A minibinder against stringent starvation protein B

The surface this binder covers on stringent starvation protein B from Arcobacteraceae is a largely hydrophobic stretch of strands, bordered by polar loops and a helix. The binder has 74 residues and lays two helices, joined by a loop, across it. The structures and binding effects described here are plausible, but all are computed and none is measured.

Target sequence, which may be one domain of the protein: MTQNITENIEFQELIQNHCKEQIDFFISKGIDFSVIANISNITFNPDLPNDLKDNLSKFSLFTLAGYTFQSAHIKDESLYFEAGFGKDNFGSLVEIPFNSIFQIIKNDNIVFINISATLENSNKNPKNKSMNAFKNNPKNSKFN

Starting binder sequence: GKKEARFMLKILRPILADFEKEEKKQKKMKKEFDKEEKAGNPDKAPGFSAQMYKQVKLAVRVGKKQIADLEGLL

Backbone model:
Amino acid sequence: MTQNITENIEFQELIQNHCKEQIDFFISKGIDFSVIANISNITFNPDLPNDLKDNLSKFSLFTLAGYTFQSAHIKDESLYFEAGFGKDNFGSLVEIPFNSIFQIIKNDNIVFINISATLENSNKNPKNKSMNAFKNNPKNSKFN
Amino acid sequence: GKKEARFMLKILRPILADFEKEEKKQKKMKKEFDKEEKAGNPDKAPGFSAQMYKQVKLAVRVGKKQIADLEGLL
Repeated sequence: MTQNITENIEFQELIQNHCKEQIDFFISKGIDFSVIANISNITFNPDLPNDLKDNLSKFSLFTLAGYTFQSAHIKDESLYFEAGFGKDNFGSLVEIPFNSIFQIIKNDNIVFINISATLENSNKNPKNKSMNAFKNNPKNSKFN
Repeated sequence: GKKEARFMLKILRPILADFEKEEKKQKKMKKEFDKEEKAGNPDKAPGFSAQMYKQVKLAVRVGKKQIADLEGLL
């Protein structure tokens, strides 16, 4: 039973679509931006070495500027971009589902916020069920 | 109103705390990196990323302002 609107699946899809539209706007207009995202559903390809992965907070900020911005694109319900990590600039293709994006930041302002990205059950969207087989991430946020 | 501000603060404070912890770790890594660079020992420097440090500082700066603004509504 839903405790508040942020757990309602239809509301989550609405906000997910707003996130997608904003990011599409930034990409199409050549506007760099940053996102703060819940790492529990982020995919790295290739996967990050453990020492780099251990340096990522449960919510991590990614800045899309320069080459990373130029590699940015939308596919299905996710933001994709290439980024380098650590001292060796370990290259990885990052996939962030829109429902994992907590905030979008431009010019030090929060221009988008989705509190549902902080919920442990953000994977209840039927479209994402097969992708979220590991929904019991021990680092899941339980903000109430 | 005040009720909404308290709800948002309950969510944001733990997130800011995690970013502040990461910022402290990155600051230590930068300090050691700078030390080894000045000593001419770049191979001994820790795995420091200026971009990751810049990103976590932005997250802390934005989060602190957001929390301060919400606290002002109480």

On the binder's first helix, Met8 and Ile11 rest on target Ile115, while Leu12, Ile15 and Phe19 cover a patch around target Phe59 and Phe102. On the second, Gln55, Leu58 and Ala59 gather around target Leu61, and Arg61, Val62 and Gln66 meet the segment from target Gln103 to Ile110.

Trial 1 introduces P14S, and predicted affinity falls far below that of the start. Binder Pro14 sits in the first helix with no lasting contact to the target, yet the serine variant cannot be placed reliably. The contacts do not explain this, though proline may shape the helix in a way its neighbours depend on.

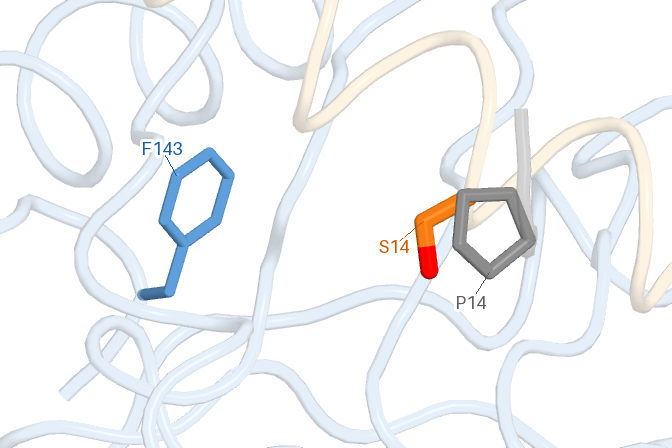
P14S near target Phe143, with the old side chain in gray, the new one in orange and the target in blue. Here and below, any dashes link polar atoms that lie close in one sampled model; only those that persist from model to model count as bonds in the text.

Upon V62Y in trial 2, the complex is predicted to form less readily. Binder Val62, on the second helix, nestles against target Ile105, Asp108 and Ile110. With tyrosine there is no dependable model of the complex, perhaps because a site that suits a small branched side chain lacks room for a ring.

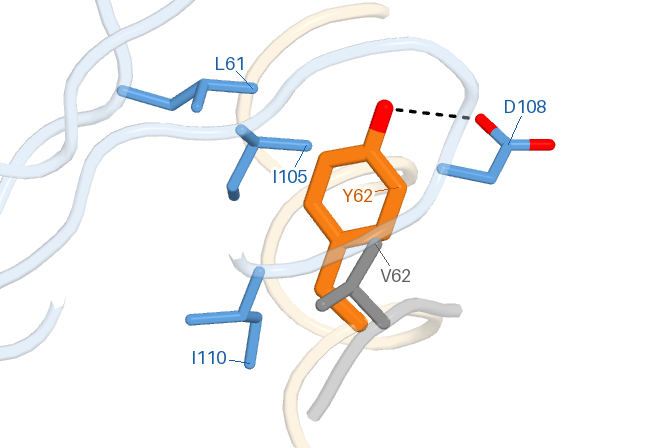
V62Y with target Leu61, Ile105, Asp108 and Ile110.

Predicted binding with L58A, trial 3, worsens sharply. Binder Leu58 lies against target Leu61, a strand residue beneath the second helix. The alanine variant has no well-defined placement, and a likely reason is that a methyl group is too short to cover that leucine.

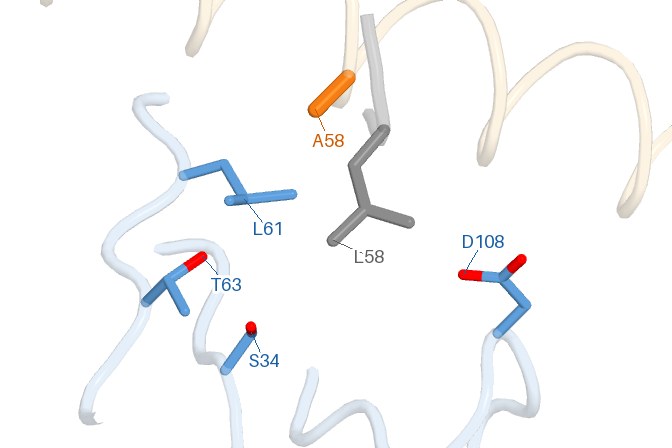
L58A with target Ser34, Leu61, Thr63 and Asp108.

Introduced in trial 4, L12A gives a lower computed affinity. Binder Leu12 leans on target Phe102 from the first helix, and with alanine the binder's position becomes uncertain. The starting design may need the reach of a longer side chain here.

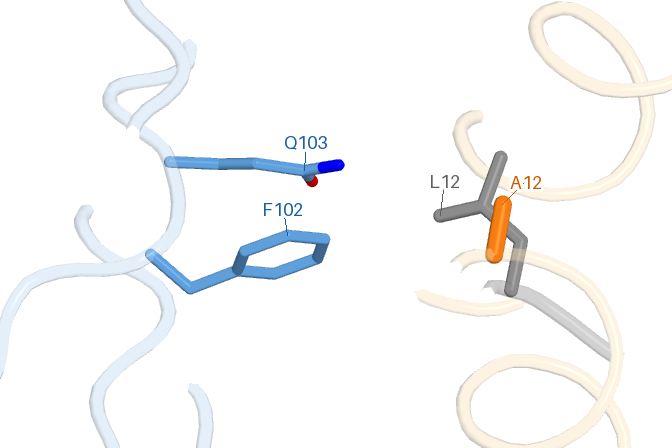
L12A beside target Phe102 and Gln103.

With I15F/E22R in trial 5, the complex is expected to form far less readily. In the first helix, binder Ile15 fits against target Phe59 and Phe102, while Glu22 only grazes target Asn55 and Ser57. Phenylalanine could crowd the aromatic patch, or arginine could suit the polar edge poorly, but the variant gives no trustworthy structure and the swaps cannot be separated. The start remains the best design so far.

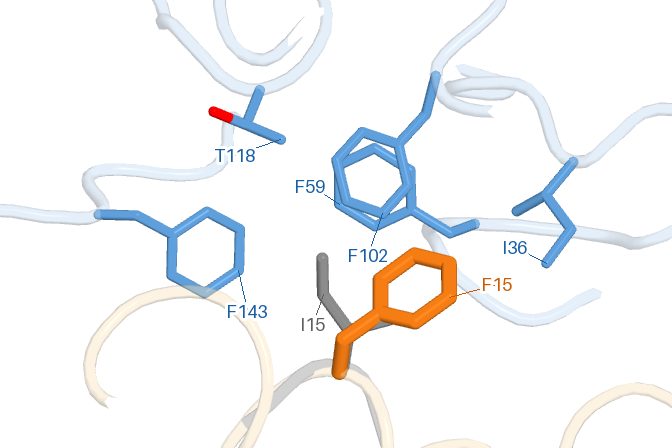
I15F, laid onto the earlier design's pose, with target Ile36, Phe59, Phe102, Thr118 and Phe143.

Modelled binding with E22Q, trial 6, improves greatly. Where glutamate hardly reached the target, binder Gln22 hydrogen bonds to the backbone of target Asp54 and settles against Asn55 and Ser57. An amide can donate a hydrogen bond to a backbone carbonyl, which a carboxylate cannot, and removing a negative charge near an aspartate may also help. Elsewhere, binder Ile11 gains contact with target Thr118, and binder Phe19 with target Ser57. The swap is carried forward.

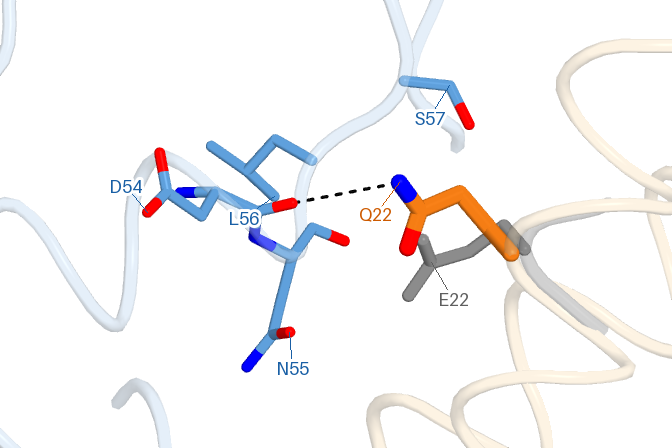
E22Q with target Asp54, Asn55, Leu56 and Ser57.

Trial 7 adds F19N/Q55D, and predicted affinity improves. Binder Phe19 lay against target Ile36, Ser57, Phe59 and Ser60, whereas Asn19 hydrogen bonds to Ser57 and the backbone of Phe59. On the second helix, Asp55 gives up glutamine's bond to the backbone of target Leu61, keeps the one to the Thr63 backbone and adds one to the Thr63 side chain.

Binder Gln26 and Met29 also reach target Asn55, and binder Phe48 pairs backbone to backbone with target Lys87. Well-placed polar groups seem to make up for the lost aromatic packing, although neither swap can take the credit alone. Both join E22Q in the best design so far.

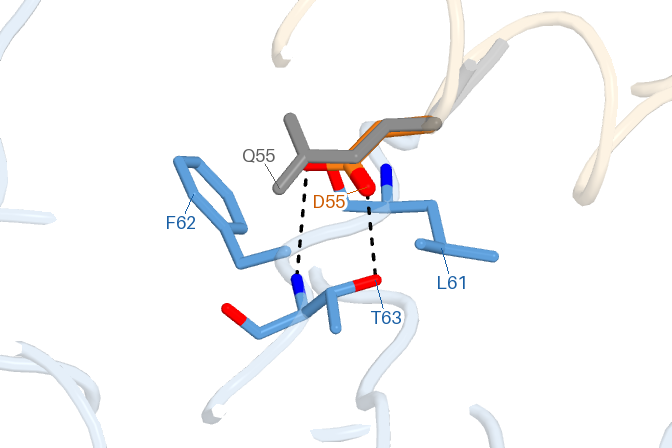
Q55D with target Leu61, Phe62 and Thr63.

Upon L12D/R61Y in trial 8, the modelled complex forms about as readily. Binder Asp12 only brushes target Phe102 and Gln103, and Tyr61 rests on target Asp108 where arginine made a salt bridge. Binder Gln66 loses its bond to target Gln103, but Ile11 now touches target Phe102 and Lys65 bonds to the backbone of target Asp108. These gains may offset the losses. Despite the earlier alanine result, leucine at position 12 is not essential in this setting. Neither swap is kept.

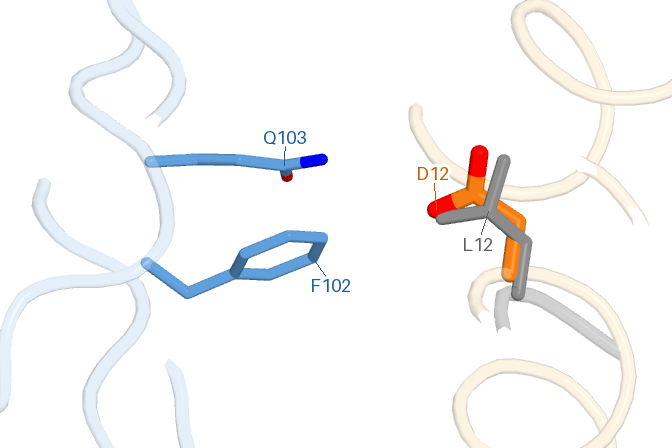
L12D beside target Phe102 and Gln103.

Computed binding with N19V/D55I, trial 9, worsens greatly, and the binder finds no convincing placement. Both swaps replace hydrogen-bonding side chains with branched hydrocarbons, which cannot serve target Ser57, Thr63 or the Phe59 backbone in the same way. Losing those bonds is a likely cause, though the share of each position is unknown.

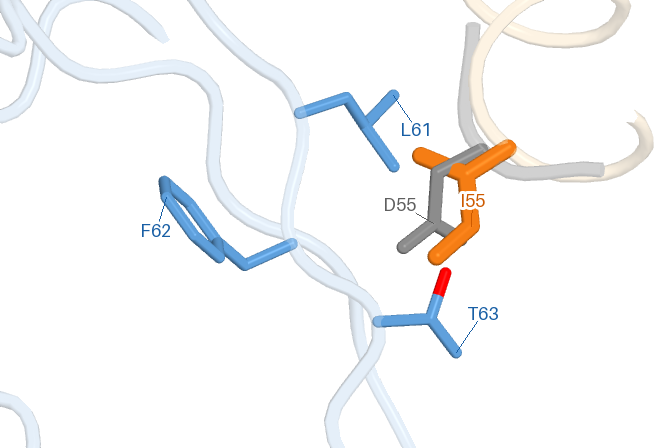
D55I, laid onto the earlier design's pose, with target Leu61, Phe62 and Thr63.

Introduced together in trial 10, I15V/R61D give a reduced predicted affinity. Binder Val15, a carbon smaller than isoleucine, still touches target Phe59 but no longer reaches Phe102. Binder Asp61 loses the salt bridge to target Asp108 and makes no lasting contact in its place. Thinner packing, repulsion between like charges or both could be responsible, and the pair is set aside.

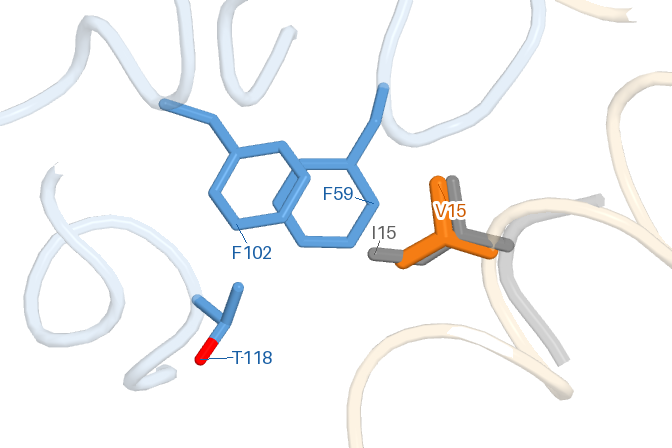
I15V with target Phe59, Phe102 and Thr118.

With M52Q/D55N in trial 11, the complex is predicted to form about as readily as the best design so far. Binder Met52, on the second helix, touches target Asn55, Leu56 and Phe85. Glutamine keeps only Phe85 of these but adds a hydrogen bond to the Gly86 backbone. Binder Asn55 retains contact with target Leu61 and the bond to the Thr63 side chain, which suggests that a short polar group matters more here than a negative charge. The swaps are not carried forward.

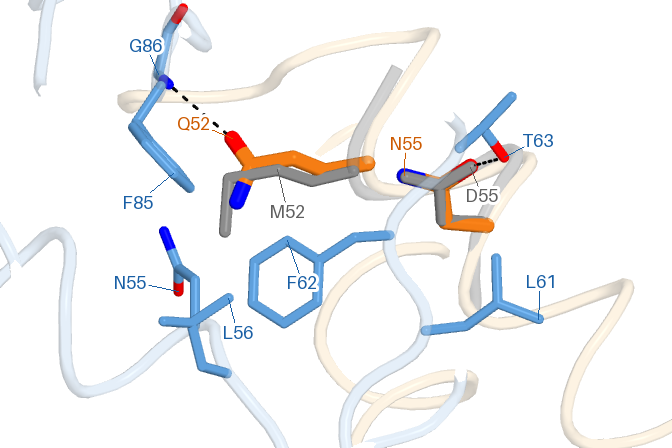
M52Q/D55N with target Asn55, Leu56, Leu61, Phe62, Thr63, Phe85 and Gly86.

Predicted binding with D55Y, trial 12, worsens. Binder Tyr55 spreads over target Leu61, Phe62 and Thr63 and still bonds to the Thr63 backbone, but the bond to the threonine hydroxyl is gone. The backbone of binder Ala45 also loses its bond to target Lys87. Aspartate and asparagine both engage that hydroxyl, and a bulky ring appears to be a poor substitute.

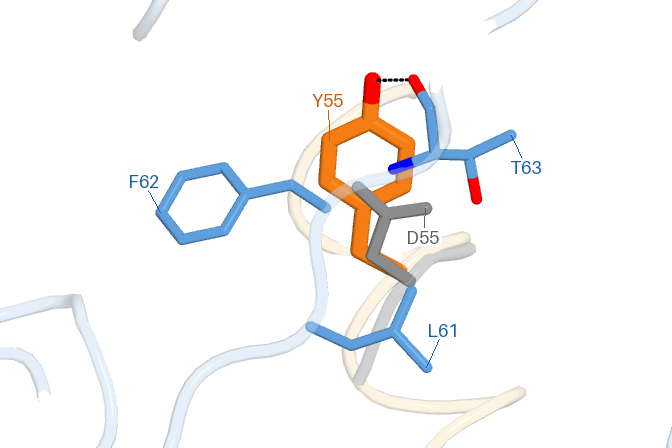
D55Y with target Leu61, Phe62 and Thr63.

Trial 13 introduces G47N, which gives a higher computed affinity. Gly47, in the binder's connecting loop, has no side chain and only skims target Lys87. Asparagine hydrogen bonds to target Asp51 and the Lys87 backbone, and lies against Asp51 and Leu52. It thus links a target helix to a target loop, which probably secures this end of the binder. The swap is kept alongside F19N/E22Q/Q55D.

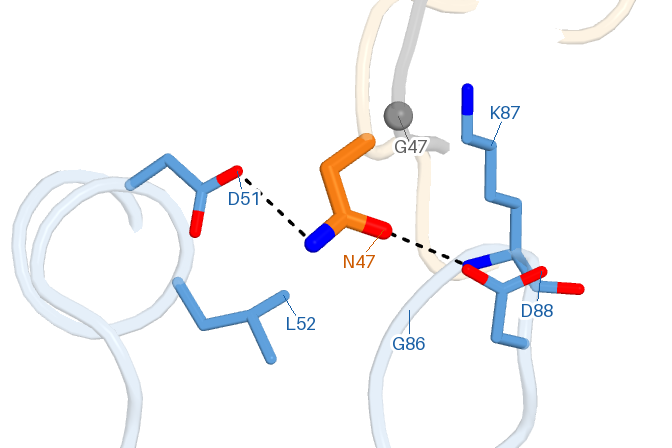
G47N with target Asp51, Leu52, Gly86, Lys87 and Asp88.

Upon N47W in trial 14, the complex is expected to form less readily. Tryptophan finds contacts with target Leu52, Asn55 and Gly86 but makes none of asparagine's hydrogen bonds, and nearby binder Ser49 loses its bond to the Gly86 backbone. This site seems to reward polar pairing more than added surface, so asparagine stays.

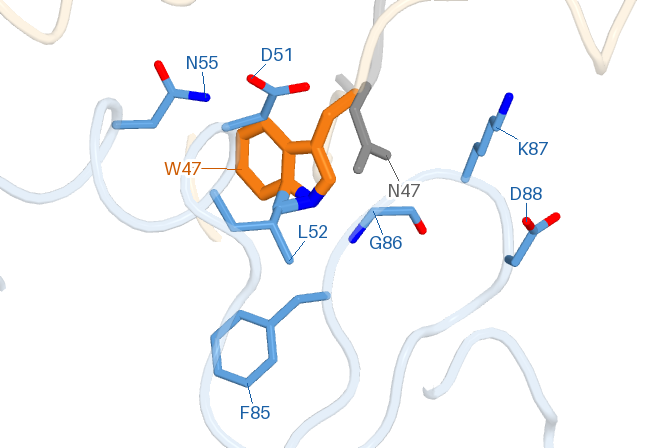
N47W with target Asp51, Leu52, Asn55 and Phe85 through Asp88.

Modelled binding with D18E/D55I, trial 15, worsens sharply. On the first helix, binder Glu18 keeps aspartate's contact with target Ser57 and its bond to the Lys58 backbone, and adds packing against Lys58. Binder Ile55 touches only target Leu61, with no bond to Thr63. Binder Gln22 also slips off target Leu56 and Ser57, and Gln26 loses its bond to target Asn55, although the backbone of binder Asn47 gains one there. D55I has now appeared in two badly faring pairs, which makes it the likelier cause without isolating it.

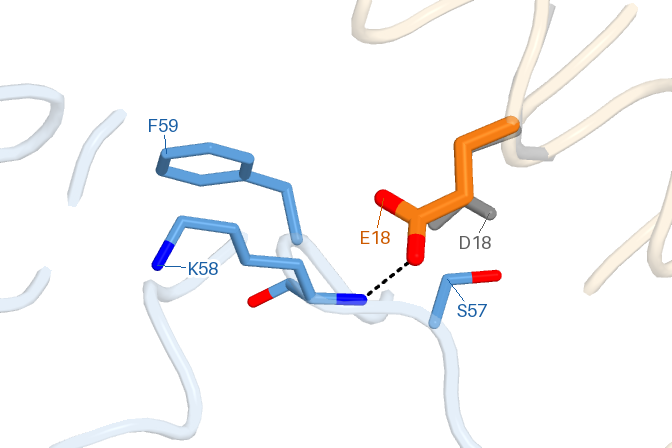
D18E with target Ser57, Lys58 and Phe59.

Introduced in trial 16, D43N leaves predicted affinity about the same. This binder loop position makes only glancing contact with target Lys87 as either residue. Its charge apparently contributes little despite the nearby lysine, and the swap is not kept.

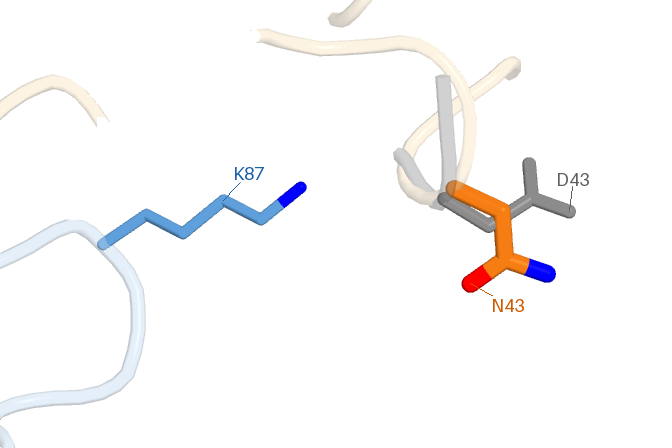
D43N near target Lys87.

With R61Y alone in trial 17, the modelled complex forms about as readily. Tyrosine again exchanges the salt bridge with target Asp108 for simple packing on it. The ion pair therefore looks replaceable, at least by a side chain that maintains contact, as aspartate in trial 10 did not. The binder retains Arg61.

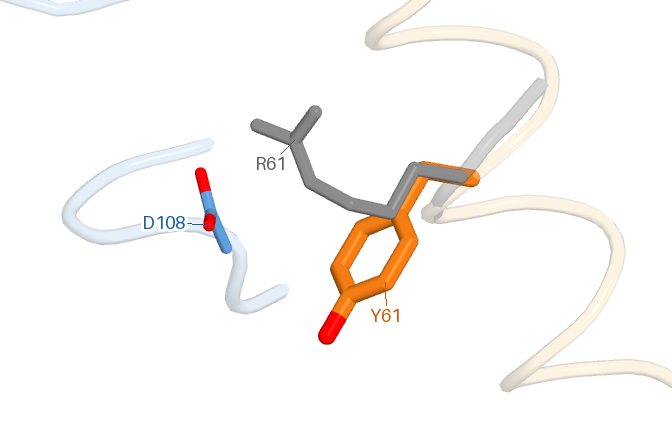
R61Y beside target Asp108.

Computed binding with Q22Y/L58Q, trial 18, holds. Binder Tyr22 covers target Asn55, Leu56 and Ser57 without bonding to the Asp54 backbone, and binder Asp18 loses contact with target Ser57. Binder Gln58 stays against target Leu61 and adds hydrogen bonds to Ser34 and Asp108, so it may supply the length that alanine lacked. A gain at one position could hide a loss at the other, and neither swap is adopted.

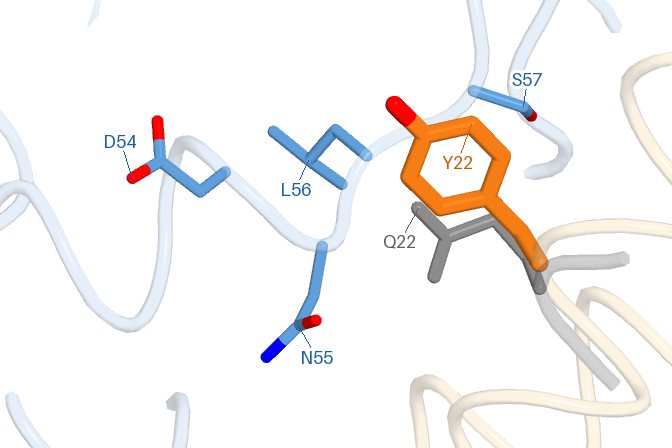
Q22Y with target Asp54, Asn55, Leu56 and Ser57.

Trial 19 introduces Q22H, and predicted affinity is essentially conserved. Like tyrosine, histidine lies along target Asn55, Leu56 and Ser57 without the Asp54 bond, and binder Asp18 again leaves target Ser57. The Asp54 bond thus appears dispensable in this design, and the large gain from E22Q may owe more to removing the charge and packing closely. Glutamine stays.

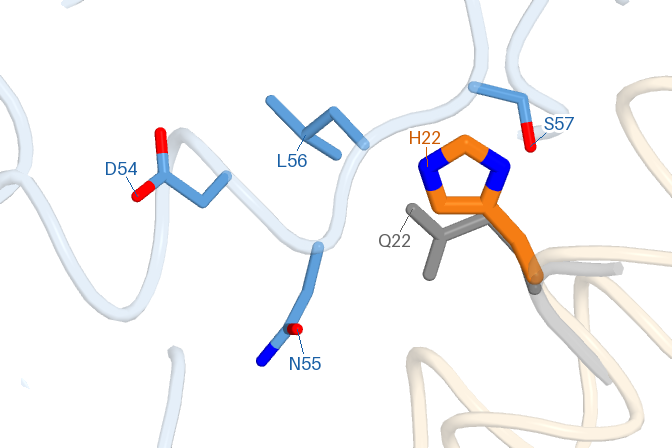
Q22H with target Asp54, Asn55, Leu56 and Ser57.

The best design overall is that of trial 13, which carries F19N/E22Q/G47N/Q55D. It is predicted to bind far better than the start, and its interface is modelled with confidence.

Final binder sequence: GKKEARFMLKILRPILADNEKQEKKQKKMKKEFDKEEKAGNPDKAPNFSAQMYKDVKLAVRVGKKQIADLEGLL

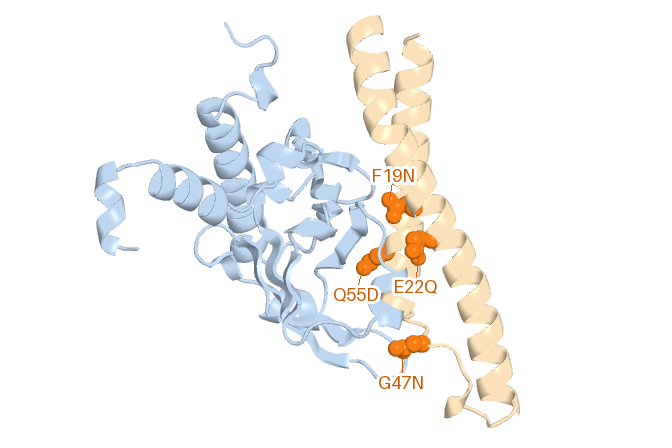
The whole final complex, with the target in pale blue, the binder in pale orange and the side chains of F19N/E22Q/G47N/Q55D as orange spheres.

The predictions favor a closely fitted hydrophobic centre with well-placed polar side chains around it. In the centre, they prefer isoleucine at binder position 15 to span target Phe59 and Phe102, a side chain at 58 long enough to cover target Leu61, and a compact valine at 62 against target Ile105 and Ile110. Binder Pro14 is worth keeping even without a lasting contact.

Around that centre, the clearest preferences are an uncharged side chain at binder position 22, lying along target Asn55 to Ser57, and asparagine at 47, bridging target Asp51 and Lys87. Evidence mostly from paired swaps also favors asparagine at 19 for target Ser57 and the Phe59 backbone, and aspartate or asparagine at 55 for the hydroxyl of target Thr63. Binder position 43 accepts asparagine, and 61 accepts tyrosine.

The predictions argue against large rings at binder positions 47, 55 and 62, alanine at 12 or 58, and serine at 14. With less certainty, because the swaps came in pairs, they also disfavor resizing Ile15, placing arginine at 22 or aspartate at 61, and replacing the hydrogen-bonding side chains at 19 and 55 with branched hydrophobic ones.